Side-chain replacements in a minibinder for a Parabacteroides prolyl isomerase

A loop glycine is the most distinctive residue of this site. It has no side chain to offer, yet its backbone hydrogen-bonds directly to the backbone of the binder. The target is a peptidyl-prolyl cis-trans isomerase from Parabacteroides, and the binder is a helical minibinder of 65 residues. All structures and changes in binding described here are computed predictions, not measurements.

Target sequence: MKALSMYVWSLLVIMMMGLTSCGDDDELQFSEEQLAYINKNKEYIWEKKTEKDEMGELRYKQVVLGGDTALYRIIRKENEWTTTPTMTSVVYLLGLEGKFIDGQVFQKKLDRSSFSMNGIIPGLSGVLLNIHLDETVEAIIPASLGYGYGDYSGIPGGSTLIFTFTLDKVE

Starting binder sequence: SYEEQVKQMLKGMTPKQAETFLEMLKEFFESKNANPEDLTDDELENLYFEFMLQDHYKIKALMQQ

Predicted structure:
């Protein structure tokens, strides 16, 4: 192990003192409680990623985006439409509801809502690219493909988002 | 409540970021032909959720300025 010169050591100490002097603990650190929450939300994704249905097949289909994975399943399909959104579409969703992994509702079921595909969170648009008109879907979106690790609009950082909705219209 | 959610969002913003965010929110209500003074808290919360979901990329970019 090579010893650092006194000059290099002095620069490292000055850099460390500068970091501690300029640091804002809130920006760079998670509490133990925040880390536990982040891990619990990630474990939920892992459990669902590997969950099998009654036929021994994976219950959820995967959408891989930049090394992260969103999950979805078709709850109900009442017809054989093949229309699928593109990234330039406007989608109309019926009954959009949002829940956390513990079942707590963060967004009460909406009647009808519309979204531009290129503006919404990437986990949701990724799922929508894979479904058809009139399908009812459950989507499970990790924080990395959702709202991230900072608090956002009343959603704690690190939250897995569970959306259910029906794709009602594509424009 | 709608007001509490907006205030919480604004806490993390500079004055310039807050001005831009509130202008984006105003434009969103206009695009829906909605006057916030005529809406219940539940209706405001629903539209605010739609706004935050629809304009996610723009809001994230604003926060990174």
């Amino acid at each position: 192990m090579k010893a650092l010169s006194m000059y290099v050591w002095s620069l490292l100490v000055i850099m460390m003192m500068g970091l501690t002097s300029c640091g804002d603990d809130d920006e760079l650190q998670f509490s133990e409680e925040q880390l536990a929450y982040i891990n619990k939300n990630k474990e939920y994704i892992w459990e669902k990623k590997t969950e099998k249905d009654e036929m021994g097949e994976l219950r959820y289909k995967q959408v891989v985006l930049g090394g992260d994975t969103a999950l979805y399943r078709i709850i109900r399909k009442e017809n054989e439409w093949t229309t699928t959104p593109t990234m330039t579409s406007v989608v109309y969703l019926l009954g959009l509801e949002g829940k956390f992994i513990d079942g707590q509702v963060f967004q009460k079921k909406l009647d009808r809502s519309s979204f531009s595909m290129n503006g919404i969170i990437p986990g949701l648009s990724g799922v929508l690219l894979n479904i058809h008109l009139d399908e009812t879907v459950e989507a499970i979106i990790p924080a990395s493909l959702g709202y991230g690790y900072g608090d956002y609009s009343g959603i704690p950082g690190g939250s897995t988002l569970i959306f259910t909705f029906t794709l009602d219209k594509v424009e | 409540s709608y007001e509490e959610q907006v205030k919480q969002m604004l806490k993390g913003m500079t004055p310039k970021q807050a001005e831009t965010f509130l202008e984006m929110l105003k434009e969103f209500f206009e695009s829906k032909n909605a006057n916030p003074e005529d809406l219940t808290d539940d209706e405001l919360e629903n539209l605010y959720f739609e706004f935050m979901l629809q304009d996610h990329y723009k809001i994230k970019a604003l926060m990174q300025q």

The starting binder makes most of its contacts through helix 3. Each variant is compared with the parent sequence, meaning the best design up to that point. Every replacement is in the binder.

Q: Tyr48→Leu, Phe49→Leu and Tyr57→Ser remove three rings from helix 3. Tyr48 grazes target Ser153, Phe49 rests against target Leu96, Gln107, Leu110 and Phe163, and Tyr57 lies on target Asn118 and Gly119, the loop glycine, sharing a backbone hydrogen bond with the latter. Is this variant predicted to bind worse?

A: Yes, far worse, and the parent stays. No reliable bound structure emerges. Lost aromatic packing is a plausible cause, but the blame cannot be divided among the three replacements.

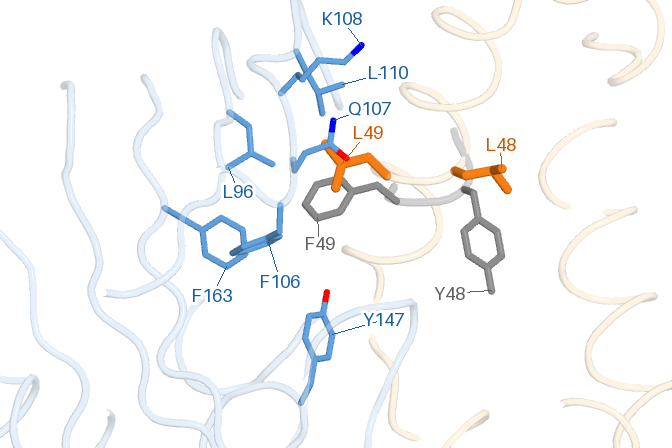
Phe49→Leu and Tyr48→Leu are overlaid on the parent's pose near target Leu96, Gln107, Leu110 and Phe163, with old side chains gray, new ones orange and target residues blue. Here and below, any dashes link polar atoms that lie close in one sampled model; the text follows the consensus of the predictions, so the two can differ.

Q: Gln5→Tyr changes a helix 1 residue that only brushes target Ser153. Would you expect it to improve, impair or maintain binding?

A: It likely impairs binding, so Gln5 remains. The variant cannot be placed on the target with confidence. So faint an original contact explains little, though a bulky ring may fit poorly beside this loop.

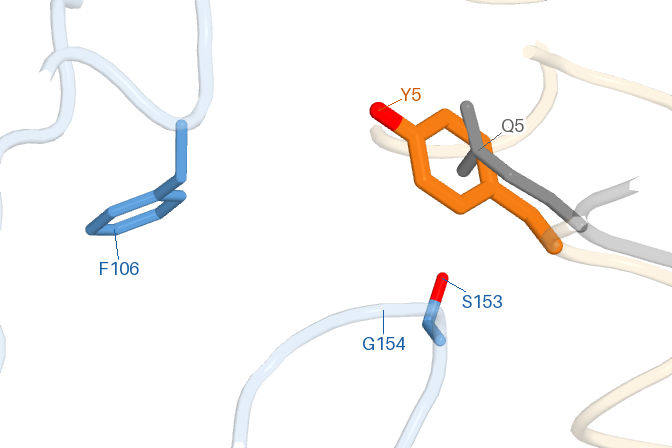
Gln5→Tyr is overlaid on the parent's pose beside target Phe106, Ser153 and Gly154.

Q: Met52→Gln alters a helix 3 residue that lies against target Tyr152 and Ser153 and hydrogen-bonds to Tyr152 through its backbone. Which better describes the prediction, a stronger binder than the parent sequence or a weaker one?

A: A weaker one is predicted, with no dependable pose, and the variant is dropped. Glutamine is about as long as methionine but ends in a polar amide, which suggests that the target's tyrosine ring prefers a nonpolar neighbor.

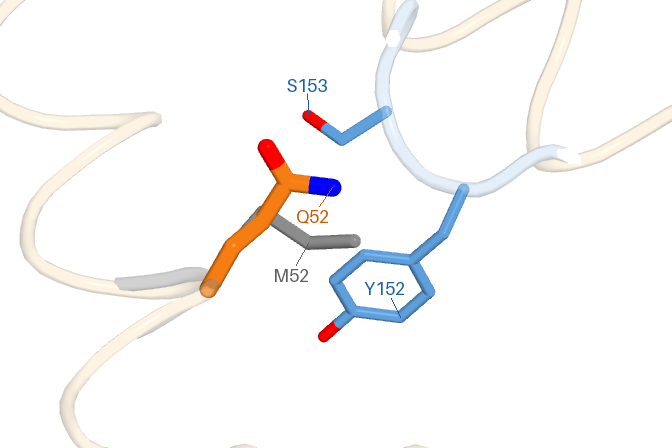
Met52→Gln is overlaid on the parent's pose with target Tyr152 and Ser153.

Q: Asp42→Asn, Phe49→Thr and Glu50→Trp all fall on helix 3. Asp42 forms a salt bridge with target Lys108, Phe49 sits in the patch around target Leu96 and Leu110, and Glu50 touches target Ser113 and Phe115. Could these replacements weaken the interaction?

A: Yes, they are predicted to weaken it, and none is kept. The binder's position becomes uncertain. Losing a charge pair, shrinking a hydrophobic side chain and adding a large ring could each contribute.

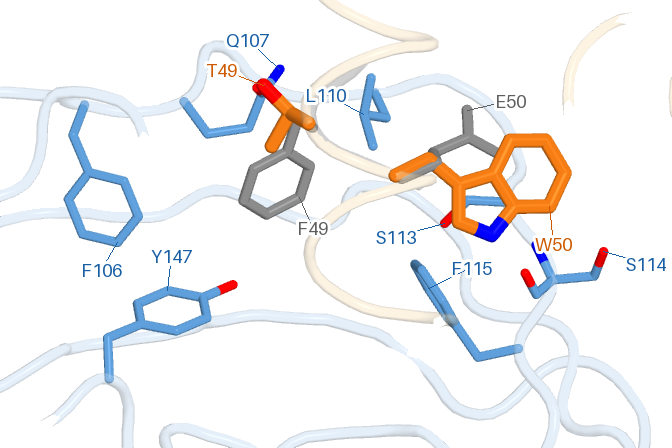
Glu50→Trp and Phe49→Thr are overlaid on the parent's pose near target Gln107, Leu110, Ser113 and Phe115.

Q: His56→Tyr enlarges a helix 3 ring that contacts target Ile120, Ile121 and Tyr147, at a position whose backbone bonds to that of target Gly119. Is this variant expected to bind worse?

A: No, it is predicted to bind far better, and it becomes the parent sequence. Tyr56 keeps those contacts, reaches target Tyr152 and hydrogen-bonds to the backbone of target Gly146. The pose shifts, bringing binder Leu53 against target Tyr147 and binder Tyr57 against target Ile120. The larger ring probably fills this hydrophobic spot more fully, while its hydroxyl finds a polar partner.

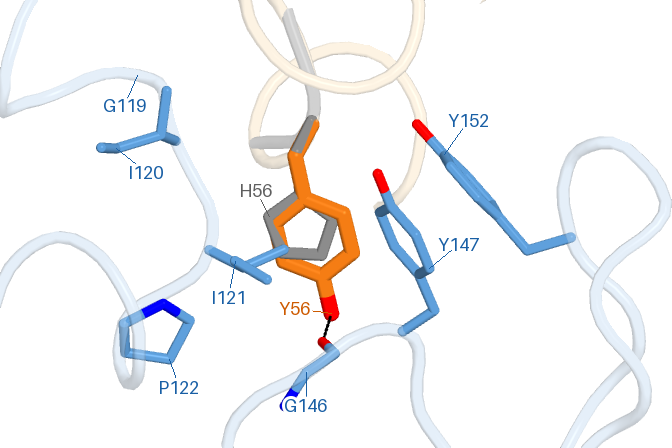
His56→Tyr is shown with the old binder laid onto the new pose, among target Gly119, Ile120, Ile121, Gly146, Tyr147 and Tyr152.

Q: Gln5→Leu, Gln54→Lys and Tyr57→Ala come together. Gln5 brushes target Ser153, and Gln54 on helix 3 only skims target Ser114, Phe115, Gly119 and Ile120. Tyr57 lies on target Gly119 and Ile120 and has its backbone bond to the glycine. Should the set improve, impair or maintain predicted binding?

A: It likely improves binding, and all three are carried forward. Lys54 lies along target Phe115 and hydrogen-bonds to Ser113 and the backbone of Ser114. The Leu5 backbone bonds to target Ser153, and Ala57 retains the Gly119 bond. In a shifted pose, binder Asn46 trades target Leu110 for added bonds to Gln107 and Lys108, while binder Phe49 leaves target Leu96 and Gln107. Lysine's long carbon chain and charged tip seem suited to a ring next to serines, but no single replacement can take the credit.

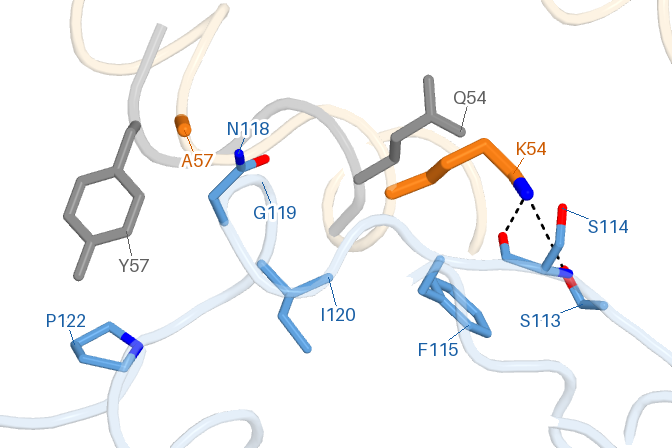
Gln54→Lys and Tyr57→Ala are shown with target Ser113, Ser114, Phe115, Gly119 and Ile120.

Q: Asn46→Tyr, Phe49→Leu and Glu50→Ser change the middle of helix 3. Asn46 hydrogen-bonds to target Gln107 and Lys108, Phe49 now rests on target Phe106 and Ile155, and Glu50 bonds to target Gln107 and Ser113 while touching Leu110. Is the modelled variant a stronger binder than the parent sequence, or a weaker one?

A: A much weaker one is predicted, and it is set aside. With no trustworthy pose, the cause can only be inferred: the set may disrupt a polar network while thinning the hydrophobic contact beside it.

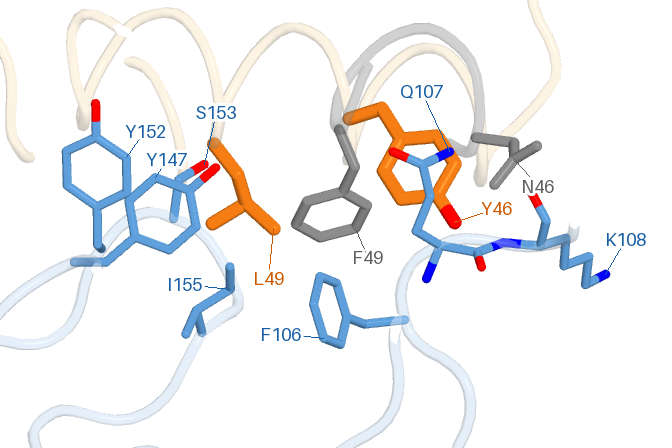
Asn46→Tyr and Phe49→Leu are overlaid on the parent's pose near target Phe106, Gln107, Lys108 and Ile155.

Q: Met52→Leu puts a branched side chain where methionine leans on target Tyr152. Could it weaken the interaction?

A: Unlikely; it is predicted to strengthen it, and Leu52 joins the parent sequence. Leucine meets the same tyrosine, and the backbone of binder Leu53 gains a hydrogen bond to target Tyr147. Together with the glutamine result, this points to a nonpolar position, where the less flexible leucine may settle more readily than methionine.

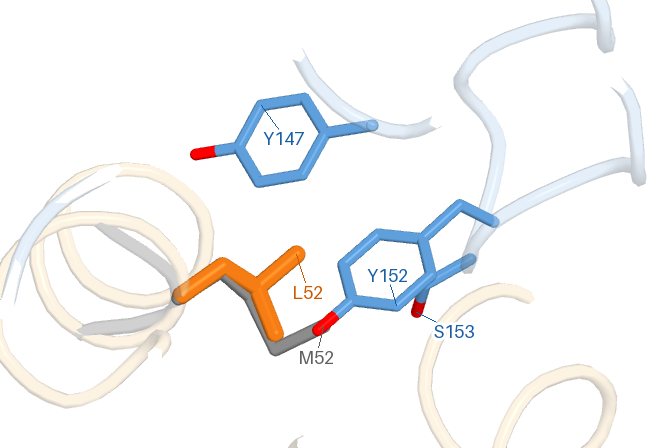
Met52→Leu is shown with the old binder laid onto the new pose, beside target Tyr147, Tyr152 and Ser153.

Q: Ala57→Val adds bulk to a residue that touches target Gly119 and bonds to it backbone to backbone. Is this variant predicted to bind worse?

A: No, about equally, so Ala57 stays. Valine makes the same contacts, and a bond between backbones presumably gains nothing from extra methyl groups.

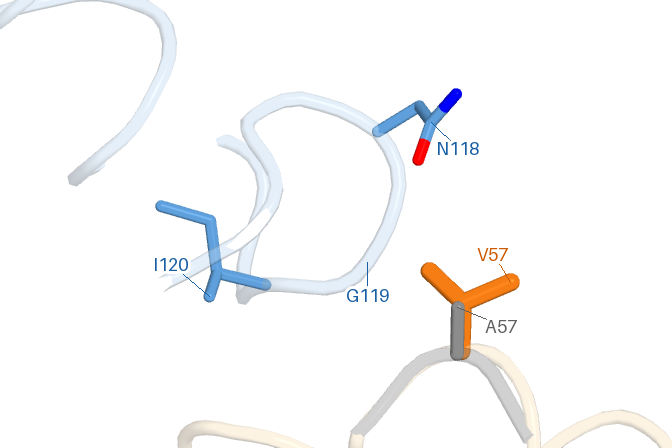
Ala57→Val is shown with target Asn118, Gly119 and Ile120.

Q: Ala57→Thr brings a hydroxyl to that same contact with target Gly119. Would you expect it to improve, impair or maintain binding?

A: It likely maintains binding, and the parent is unchanged. Threonine keeps the glycine contacts and adds a hydrogen bond to the backbone of target Asn118. That bond may simply replace one to water, leaving little net gain.

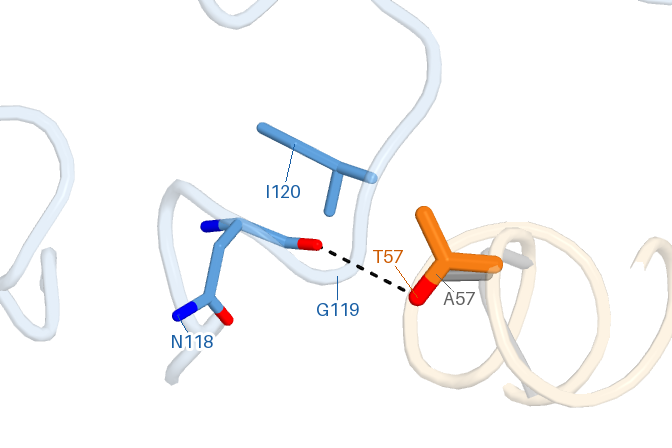
Ala57→Thr is shown with target Asn118, Gly119 and Ile120.

Q: Lys7→Gln removes a charge from a helix 1 position that has no lasting contact with the target. Which is expected, a stronger binder than the parent sequence or a weaker one?

A: Neither; it is predicted to bind equivalently, and Lys7 is retained. The pose shifts, and Gln7 touches target Trp9 and hydrogen-bonds to Ser10. These belong to a largely hydrophobic N-terminal stretch outside the main site, and reaching them appears to add little.

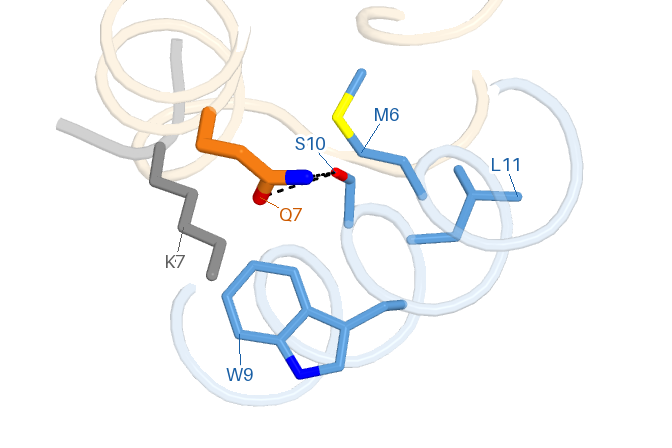
Lys7→Gln is shown with target Met6, Trp9, Ser10 and Leu11.

Q: Glu3→Leu, Lys11→Trp and Asp42→Trp swap three charges for hydrophobic groups. Glu3 and Lys11 on helix 1 have no consistent target partner, whereas Asp42 pairs with target Lys108. Could the set weaken the interaction?

A: Yes, it is predicted to weaken it greatly, and it is discarded. Leu3 grazes target Tyr7 and Trp11 meets target Leu19. Trp42 lies against target Lys108 but cannot form a salt bridge. That loss is a reasonable suspect, although this variant does not isolate it.

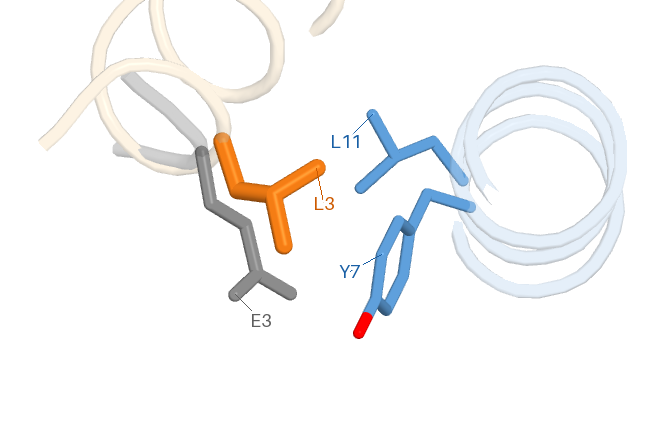
Glu3→Leu is shown with target Tyr7 and Leu11.

Q: Glu19→Trp and Lys32→Thr on helix 2 accompany Phe49→Tyr. Glu19 makes no sustained target contact, Lys32 just reaches target Ser113, and Phe49 rests on target Phe106 and Ile155. Is this variant expected to bind worse?

A: Yes, far worse, and the parent stands. Tyr49 keeps both partners and adds target Gln107, but binder Asn46 loses its backbone bond to that glutamine and binder Glu50 loses its bond to target Ser113. Thr32 has no steady partner. Trp19 meets target Trp9 and Leu12, and helix 1 also picks up contacts in that N-terminal stretch. The new hydroxyl may disturb the polar network around position 49, though the helix 2 replacements could also be responsible.

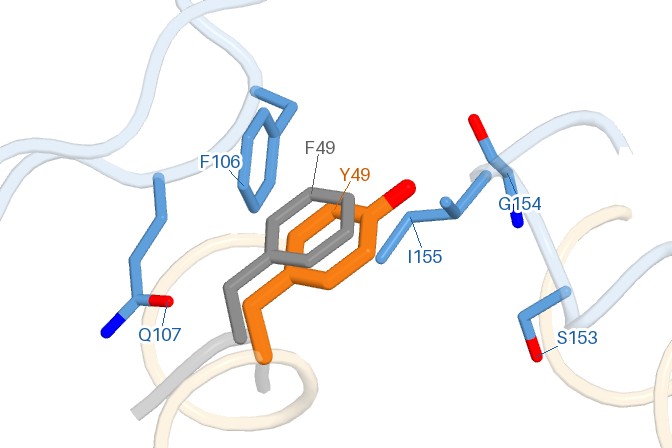
Phe49→Tyr is shown with target Phe106, Gln107, Ser153, Gly154 and Ile155.

Q: Leu5→Val shortens a residue that lies on target Ser153 and bonds to it through the binder backbone. Should it improve, impair or maintain predicted binding?

A: It likely maintains binding, and Leu5 stays. Valine preserves both interactions and also touches target Gly154, while binder Phe49 loses contact with target Phe106. The position seems to accept either aliphatic side chain, whereas tyrosine fares poorly in the starting sequence.

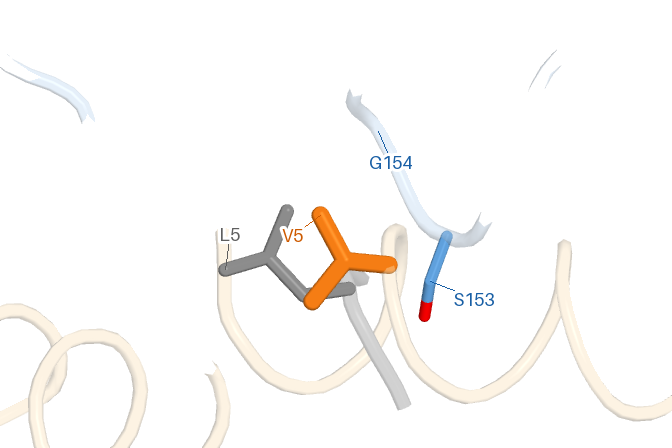
Leu5→Val is shown with target Ser153 and Gly154.

Q: Asp55→Asn neutralizes a helix 3 residue in glancing contact with target Gly119. Is the modelled variant a stronger binder than the parent sequence, or a weaker one?

A: Neither; predicted binding is about the same, and Asp55 is kept. Asparagine touches the glycine just as lightly, and binder Tyr56 adds a contact with target Pro122. The charge here probably contributes little to the interface.

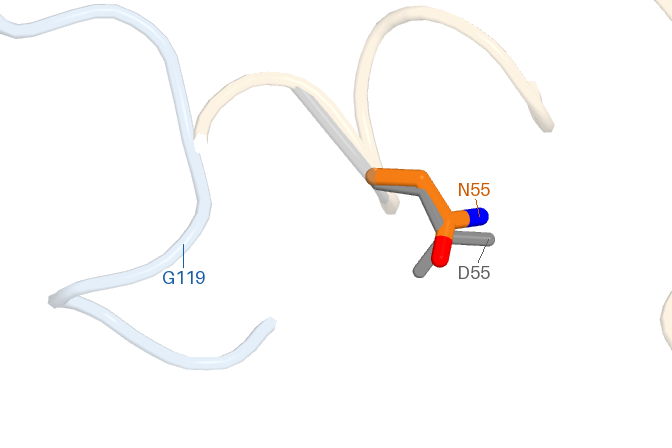
Asp55→Asn is shown with target Gly119.

Q: Asp42→Tyr, on its own, replaces the salt-bridge partner of target Lys108. Could it weaken the interaction?

A: Yes, a large loss is predicted, so Asp42 remains. Tyrosine scarcely reaches the lysine. Binder Gln8 also loses contact with target Ser153, while binder Lys54 gains a bond to target Ser114. This single replacement suggests that the charge pair matters, in keeping with the poorer variants that carry asparagine or tryptophan here.

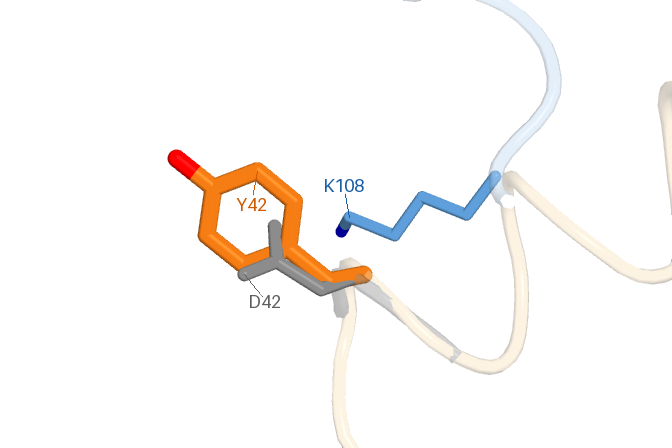
Asp42→Tyr is shown with target Lys108.

The best design of the series carries Gln5→Leu, Met52→Leu, Gln54→Lys, His56→Tyr and Tyr57→Ala. It is predicted to bind far better than the start, and its interface is modelled with confidence.

Final binder sequence: SYEELVKQMLKGMTPKQAETFLEMLKEFFESKNANPEDLTDDELENLYFEFLLKDYAKIKALMQQ

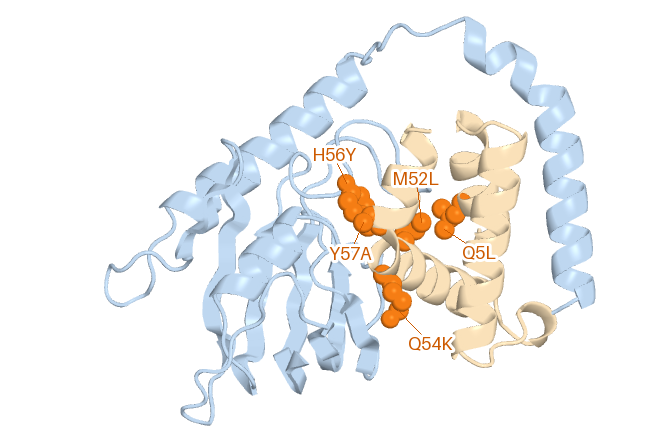
The whole final complex is shown with the target pale blue, the binder pale orange and the side chains that differ from the start as orange spheres.

For this target, the predictions favor a hydrophobic face on binder helix 3. The clearest preferences are tyrosine at 56, against target Ile120, Ile121 and Tyr147, and leucine at 52, against target Tyr152. Binder Leu53, which is never varied, contacts target Phe115, Ile120, Ile121 and Leu124. Binder Phe49 looks worth keeping, although every variant that replaces it also carries other changes.

Around that face they favor matched polar partners, above all aspartate at 42 for target Lys108. Binder Asn46, Glu50 and Lys54 supply hydrogen bonds along the target stretch from Gln107 to Ser114, but are tested only in combinations. Alanine suffices at 57, where the backbone holds target Gly119, and leucine or valine serves at 5, beside target Ser153. The predictions argue against losing the acid at 42, placing a polar amide at 52 or putting tyrosine at 5, and they show no reward for reaching toward the target's N-terminal stretch.